# Side-chain replacements in a nanobody against a polyketide cyclase

The target was a polyketide cyclase from Vibrionaceae: MKKMIASAVLGCMMFAGAATAEQLTLEEGQAIVKPFYDLFSLQDTEAQARANMSPDWQSYYSNTSYKNLDDTMKAVVGAFPKMVPDMKWTQDDISVTTENEVVVRGTLTGTPAGDTFFGQPVNGKPFSVMTLDIHTIEDGKVVKTYHIEDWFRGLGQMRPDAK

The starting nanobody, numbered sequentially along its chain, was: EVQLLESGGGLVQPGGSLRLSCAASGRIDEPFYLAWFRQAPGKERELVSEISIYGDLYYADSVKGRFTISRDNSKNTLYLQMNSLKPEDTAVYYCNALRIYFLDADNYWGQGTLVTVSS

Predicted structure:
Amino acid sequence: MKKMIASAVLGCMMFAGAATAEQLTLEEGQAIVKPFYDLFSLQDTEAQARANMSPDWQSYYSNTSYKNLDDTMKAVVGAFPKMVPDMKWTQDDISVTTENEVVVRGTLTGTPAGDTFFGQPVNGKPFSVMTLDIHTIEDGKVVKTYHIEDWFRGLGQMRPDAK
Amino acid sequence: EVQLLESGGGLVQPGGSLRLSCAASGRIDEPFYLAWFRQAPGKERELVSEISIYGDLYYADSVKGRFTISRDNSKNTLYLQMNSLKPEDTAVYYCNALRIYFLDADNYWGQGTLVTVSS
Repeated sequence: MKKMIASAVLGCMMFAGAATAEQLTLEEGQAIVKPFYDLFSLQDTEAQARANMSPDWQSYYSNTSYKNLDDTMKAVVGAFPKMVPDMKWTQDDISVTTENEVVVRGTLTGTPAGDTFFGQPVNGKPFSVMTLDIHTIEDGKVVKTYHIEDWFRGLGQMRPDAK
Repeated sequence: EVQLLESGGGLVQPGGSLRLSCAASGRIDEPFYLAWFRQAPGKERELVSEISIYGDLYYADSVKGRFTISRDNSKNTLYLQMNSLKPEDTAVYYCNALRIYFLDADNYWGQGTLVTVSS
């Protein structure tokens, strides 16, 4: 019974009626991206996150411009935690598309530690911004991410004369 | 890379008007927060006004109703129309262009233009 169940699951995944590559499950998609997101809650998961990411990963912050993996990790692990020592990210939604994309909506919160945030004056007020990411998965690794964060609202929340 | 150059500052009497300009070199047609800041002697730099690429506007309470921010994309220029000027508006005014992309930013400042509101 146990071996037949495992074989049936594998057989279903290799079902001849499918015309495309094997479909990523929600559980698999979640497991792939989780170590990266744990960094944004200041957990020590860089090695696990890198293991799930292509060395040639491209993190698109616009339709045409991107950062590479090493520069992203320097920011996530090094620079940003010093600027925002109470940084926390919370997952609000996750889904997987028929094209093996993992789509994640979340909330990033934090309070800048200094008097400036990216050179902009702030007054100890926290931010809470929506994040949205689309991760393309190939061979169990994140190869590309498109992302946006609502920093227009976030900056408005942190300004010295915010209401 | 973006360089910003302010102009239009000067001496003006209370109740007067000035129009500040900020000419940009390089690309500001991407999603930048475009802003005017000011710094009075002995005070911290403060946000005066901001415009997004979508046209969303912000004004500090101290200038609301008196100042108007605008841009002219054909001239790659940001403006601040300052009306009903008060002595308290005396400051060096700075143009700012900021783009935050997740955990990093491009942050450009001009050299500033002095506005003096005095009799």

All structures and binding outcomes were computed, and none was measured.

## The CDR3 loop

Replacing binder Asn107 with Asp was predicted to lower binding sharply. Asn107 had hydrogen-bonded to target Gln120 and the backbone of Phe118; with Asp, no reliable complex emerged. Aspartate cannot donate hydrogen bonds as an amide does, and its charge probably suited this loop poorly.

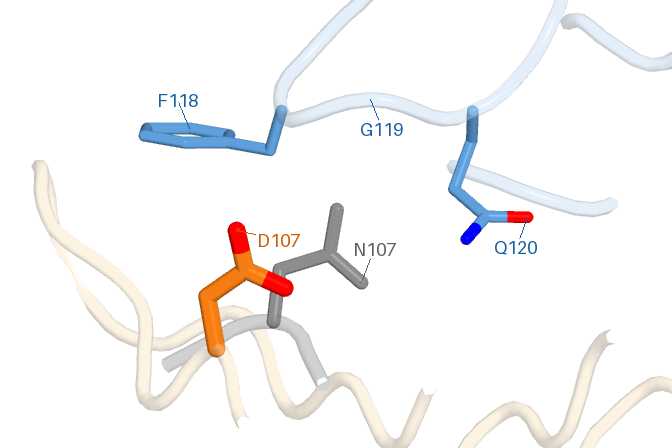
Asn107 to Asp near target Phe118, Gly119 and Gln120, with the old side chain gray, the new orange and target residues blue. Each close-up shows one of several predicted models, with close polar atoms joined by dashes; only those that persist from model to model count as bonds in the text.

Following Ala105 to Val, the nanobody was expected to bind less tightly. Both side chains touched target Phe118, but binder Tyr101 lost contact with target Lys67. The branched valine may have disturbed the loop.

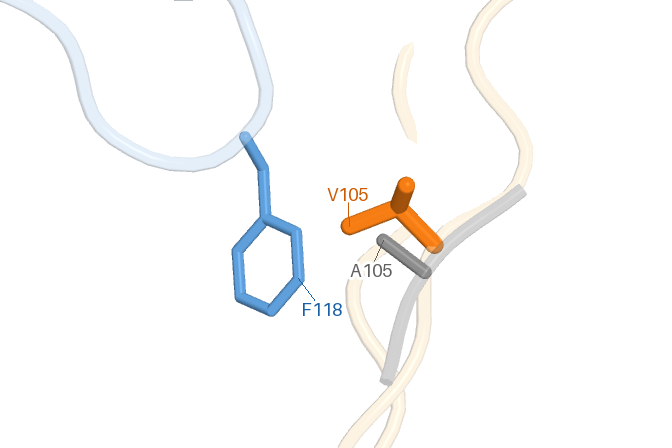
Ala105 to Val beside target Phe118.

Tyr101 to Gly, Phe102 to Ser and Asn107 to Lys together greatly weakened the modelled complex, leaving no dependable pose. Tyr101 had rested against target Tyr61 and Lys67, and Phe102 against Phe40, His147 and Glu149. Removing two rings plausibly cost much packing, although no replacement could be blamed alone.

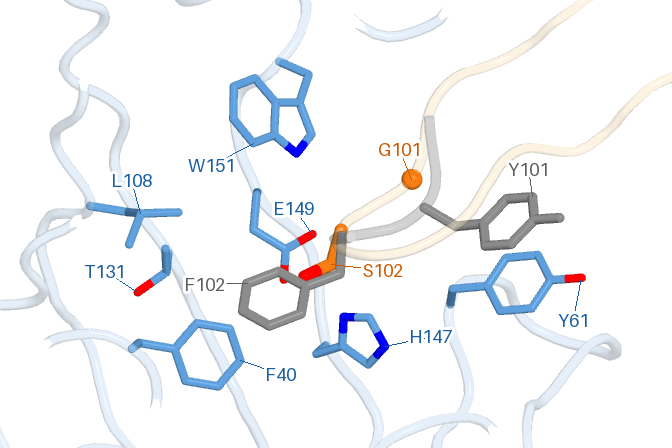
Phe102 to Ser and Tyr101 to Gly near target Phe40, Tyr61, His147 and Glu149.

## Around target Trp151 and Phe152

Under Tyr33 to Phe, Arg99 to Lys and Ile100 to Leu, predicted affinity rose, and this design became the baseline. In CDR1, Phe33 kept target Phe152 and Leu155 but gave up Trp151 and a hydrogen bond to the Phe152 backbone. Leu100 kept target Phe118 and Trp151 but not Leu155, while position 99 still only grazed target Tyr61. Binder Phe102 gained target Phe36. These mixed changes did not clearly explain the improvement.

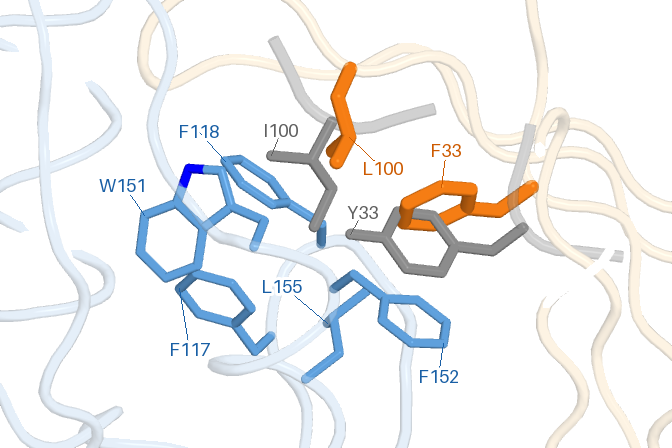
Ile100 to Leu and Tyr33 to Phe near target Phe118, Trp151, Phe152 and Leu155.

Introducing Tyr58 to Arg in CDR2 raised predicted binding greatly, and it was carried forward. Tyrosine had touched target Arg159 and hydrogen-bonded to Asp161. Arginine instead lay along target Phe152 and Gly156 and hydrogen-bonded to the Phe152 backbone, while binder Phe33 regained Trp151. A long side chain able both to pack and to donate hydrogen bonds apparently suited this helix, despite the like charge of target Arg159 nearby.

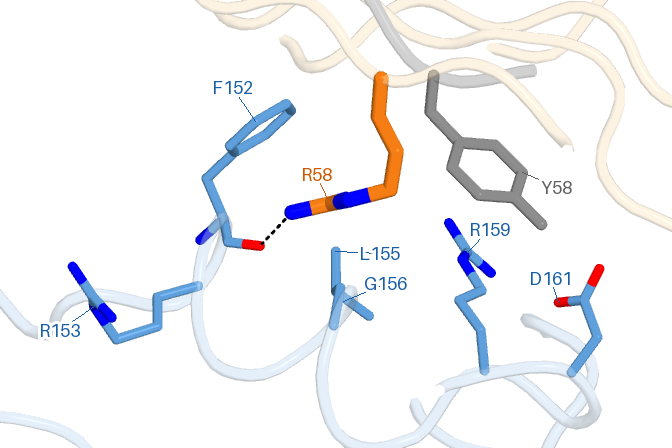
Tyr58 to Arg near target Phe152, Gly156, Arg159 and Asp161.

Following Tyr54 to Glu, the nanobody was expected to bind about as tightly as the baseline, which was retained. Tyrosine had only brushed target Ile148, and glutamate found no lasting partner, so little contact was at stake.

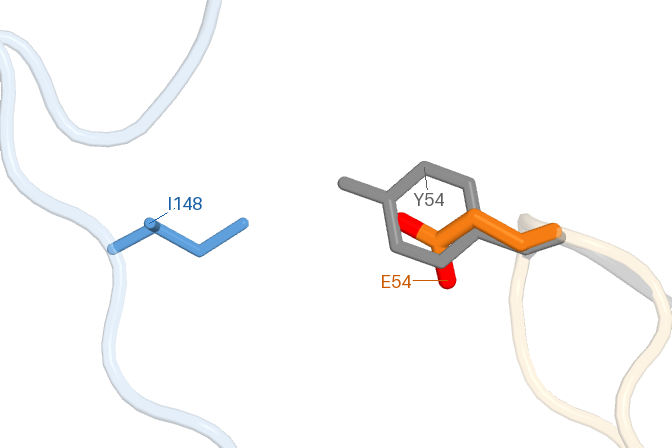
Tyr54 to Glu near target Ile148.

## The tip of CDR3

Leu103 to Tyr weakened the predicted complex. Leucine had packed against target Phe40 and Phe80. Tyrosine kept both, added Thr72, Ala75 and Val76, and hydrogen-bonded to Ser59 and Thr72. However, binder Phe102 lost target Phe36 and Val76 while gaining Leu108. The larger ring may have crowded its neighbor, so more contacts did not mean a better fit.

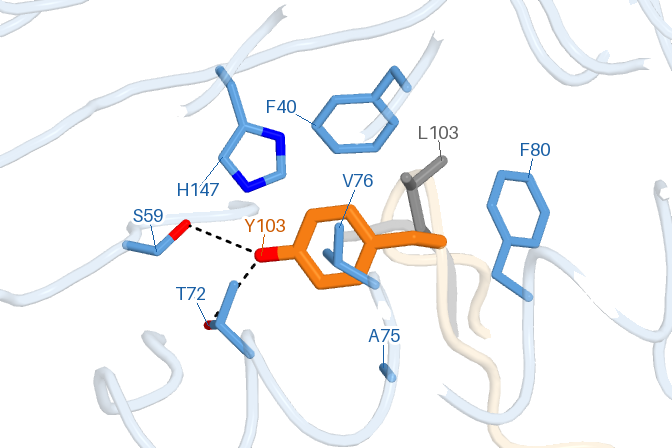
Leu103 to Tyr among target Phe40, Ser59, Thr72, Val76 and Phe80.

## CDR1, CDR2 and the flanks of CDR3

Under Glu30 to Thr, Asp56 to Glu and Arg58 to Ser, computed affinity fell steeply. Glu30 had hydrogen-bonded to target Ser62, and Asp56 and Arg58 had both touched target Phe152. None of the new residues held a stable contact, and the nanobody shifted position. Several supports had gone at once, so their shares were unknown.

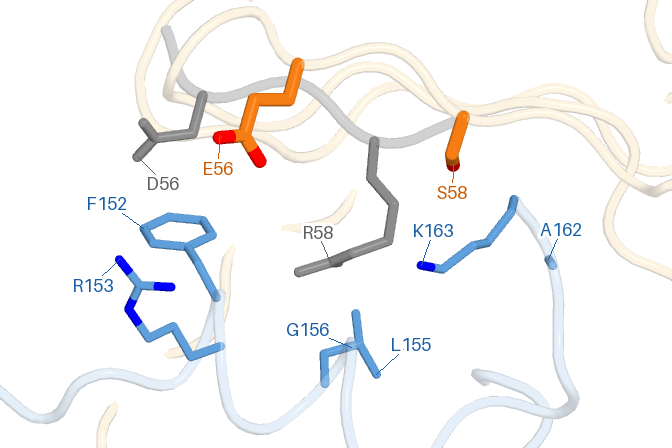
Arg58 to Ser and Asp56 to Glu near target Phe152 and Gly156.

Introducing Leu57 to Lys, Arg58 to Tyr and Leu100 to Ile lowered predicted binding markedly. Position 57 still only skimmed target Phe152, and Ile100 kept the same partners as leucine. Tyr58 hydrogen-bonded to target Asp161 but lacked the arginine's hold on Phe152 and Gly156. Given the earlier single replacement at 58, this was the likeliest cause.

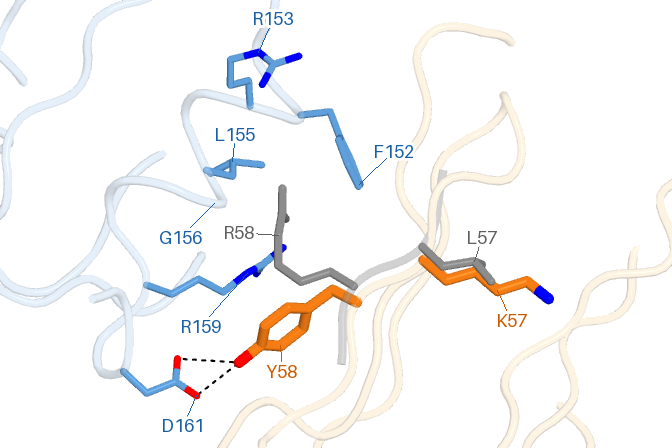
Arg58 to Tyr and Leu57 to Lys near target Phe152, Gly156 and Asp161.

Following Ile53 to Val, modelled binding stayed about level, and the baseline stood. Neither side chain made persistent contact with the target, so losing one carbon presumably mattered little.

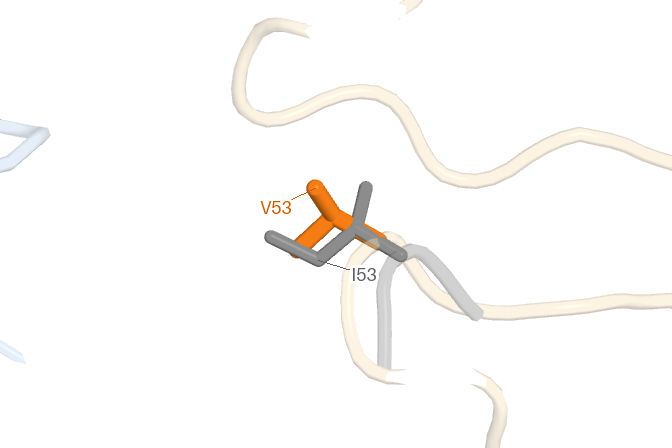
Ile53 to Val, with no target residue close enough to draw.

Tyr54 to Ile, Leu57 to Phe and Tyr101 to Pro were together expected to weaken the complex severely. Positions 54 and 57 lost only faint contacts. Pro101 touched target Trp151 in place of Tyr61 and Lys67, and binder Phe102 lost target Phe36. Proline restricts the backbone and may have reshaped CDR3, though its effect was not isolated.

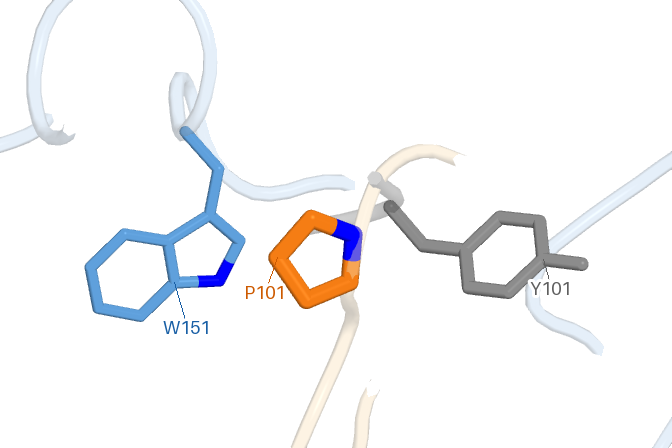
Tyr101 to Pro near target Trp151, with the old binder laid onto the new pose.

Under Phe33 to Leu, predicted affinity hardly moved, and Phe33 was kept. Leucine still reached target Phe152 but no longer Trp151 or Leu155, while binder Leu98 gained target Phe118. A hydrophobic contact with Phe152 seemed sufficient here, even without a ring.

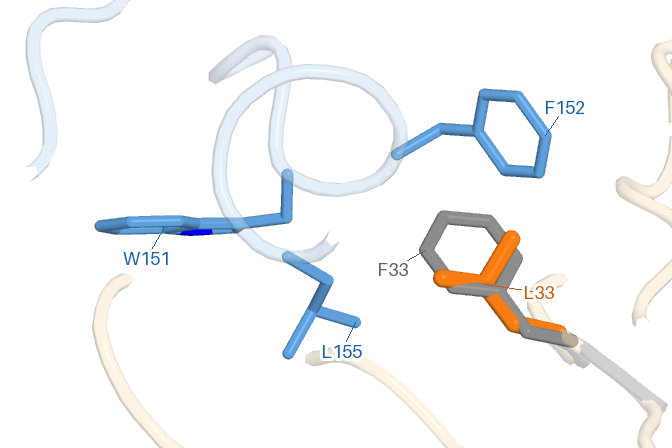
Phe33 to Leu beside target Trp151, Phe152 and Leu155.

Introducing Glu30 to Arg cut predicted binding sharply. The hydrogen bond to target Ser62 vanished, and arginine found no steady substitute. The pose shifted, separating binder Pro31 from target Tyr61 and binder Glu50 from target Phe152. As the design containing Thr30 had also shifted, glutamate probably helped set the nanobody's orientation.

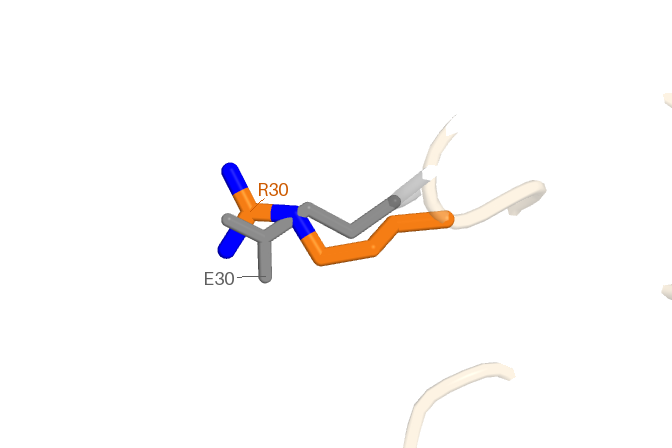
Glu30 to Arg, with the old binder laid onto the new pose and no target residue close enough to draw.

Following Tyr54 to Asp, the nanobody was expected to bind far less tightly. A faint contact with target Ile148 gave way to one with Phe152, and binder Pro31 lost target Tyr61. These small changes did not explain the large drop, nor did charge alone, since glutamate had been tolerated.

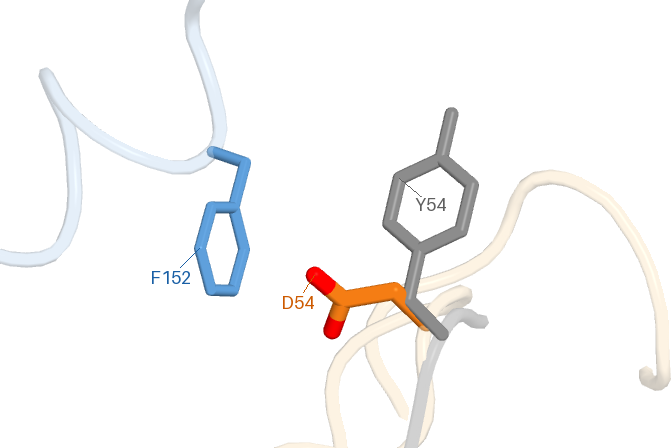
Tyr54 to Asp near target Phe152, with the old binder laid onto the new pose.

Phe33 to Tyr, Arg58 to Tyr and Leu100 to Ile, all returns to starting residues, greatly weakened the computed complex. Tyr33 hydrogen-bonded to the backbone of target Trp151 and Phe152, and Ile100 added Leu155, but Tyr58 merely grazed Asp161. The additions evidently did not make up for what was lost, most plausibly the contacts of Arg58.

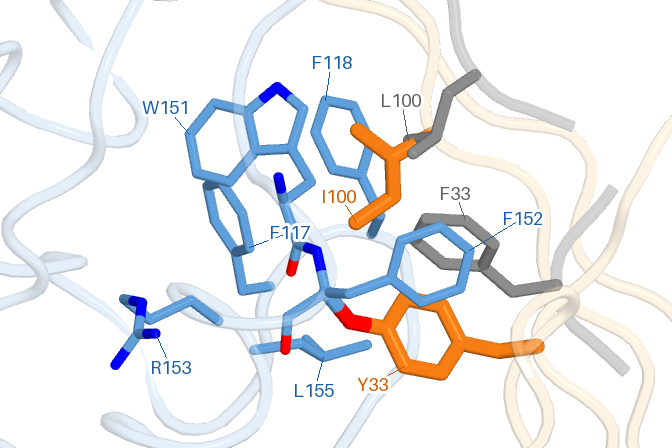
Phe33 to Tyr and Leu100 to Ile near target Phe118, Trp151, Phe152 and Leu155.

Under Ile53 to Val, Leu57 to Ile and Asn107 to Ser, predicted affinity moved upward, and all three were kept. Val53 stayed clear of the target, and Ile57 only brushed target Phe152. Ser107 retained contact with target Gly119 but lost the asparagine's hydrogen bonds to Gly119 and Gln120. In the framework, binder Asp61 exchanged a salt bridge with target Lys163 for a backbone hydrogen bond to Asp161. Val53 alone had made little difference, but the source of the gain remained uncertain.

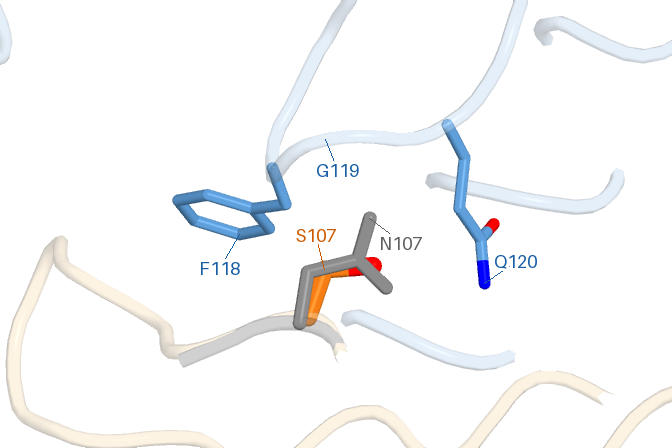
Asn107 to Ser beside target Phe118, Gly119 and Gln120.

## What the target favored

That design was the best overall, with a confidently modelled interface and far stronger predicted binding than the starting nanobody: EVQLLESGGGLVQPGGSLRLSCAASGRIDEPFFLAWFRQAPGKERELVSEISVYGDIRYADSVKGRFTISRDNSKNTLYLQMNSLKPEDTAVYYCNALKLYFLDADSYWGQGTLVTVSS

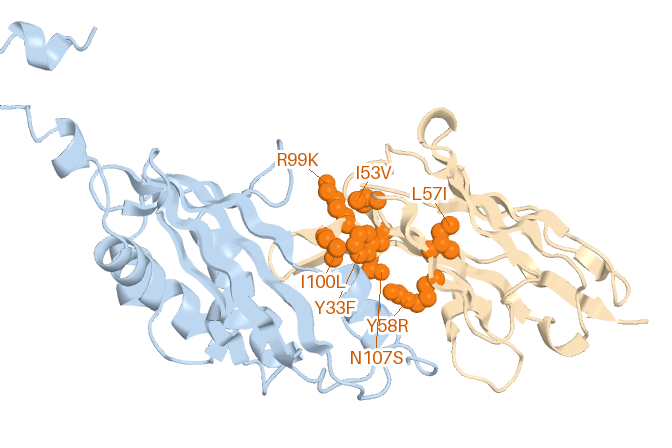
The final complex, with the target pale blue, the binder pale orange and side chains differing from the start as orange spheres.

The predictions favored hydrophobic contact with two regions. Binder Phe102 and Leu103 met the surface formed by target Phe36, Phe40, Val76 and Phe80, flanked by binder Tyr101 and Asp104, the latter salt-bridged to target Lys67. Binder Phe33 and Leu100 covered target Phe118, Trp151, Phe152 and Leu155, with leucine also acceptable at 33.

The clearest single gain came from binder Arg58, which packed and hydrogen-bonded at target Phe152. Binder Glu50 paired with target Arg159, and Glu30 was worth preserving. Near the target's Phe118 loop, the models preferred small alanine at binder position 105 and accepted neutral asparagine or serine at 107.

Designs fared worse with charge at 107, valine at 105, tyrosine at 103, aspartate at 54, or the loss of Glu30, Arg58 or the rings at 101 and 102, although some of these changes were tested only in combination. Extra contacts or hydrogen bonds were not in themselves enough to improve predicted binding.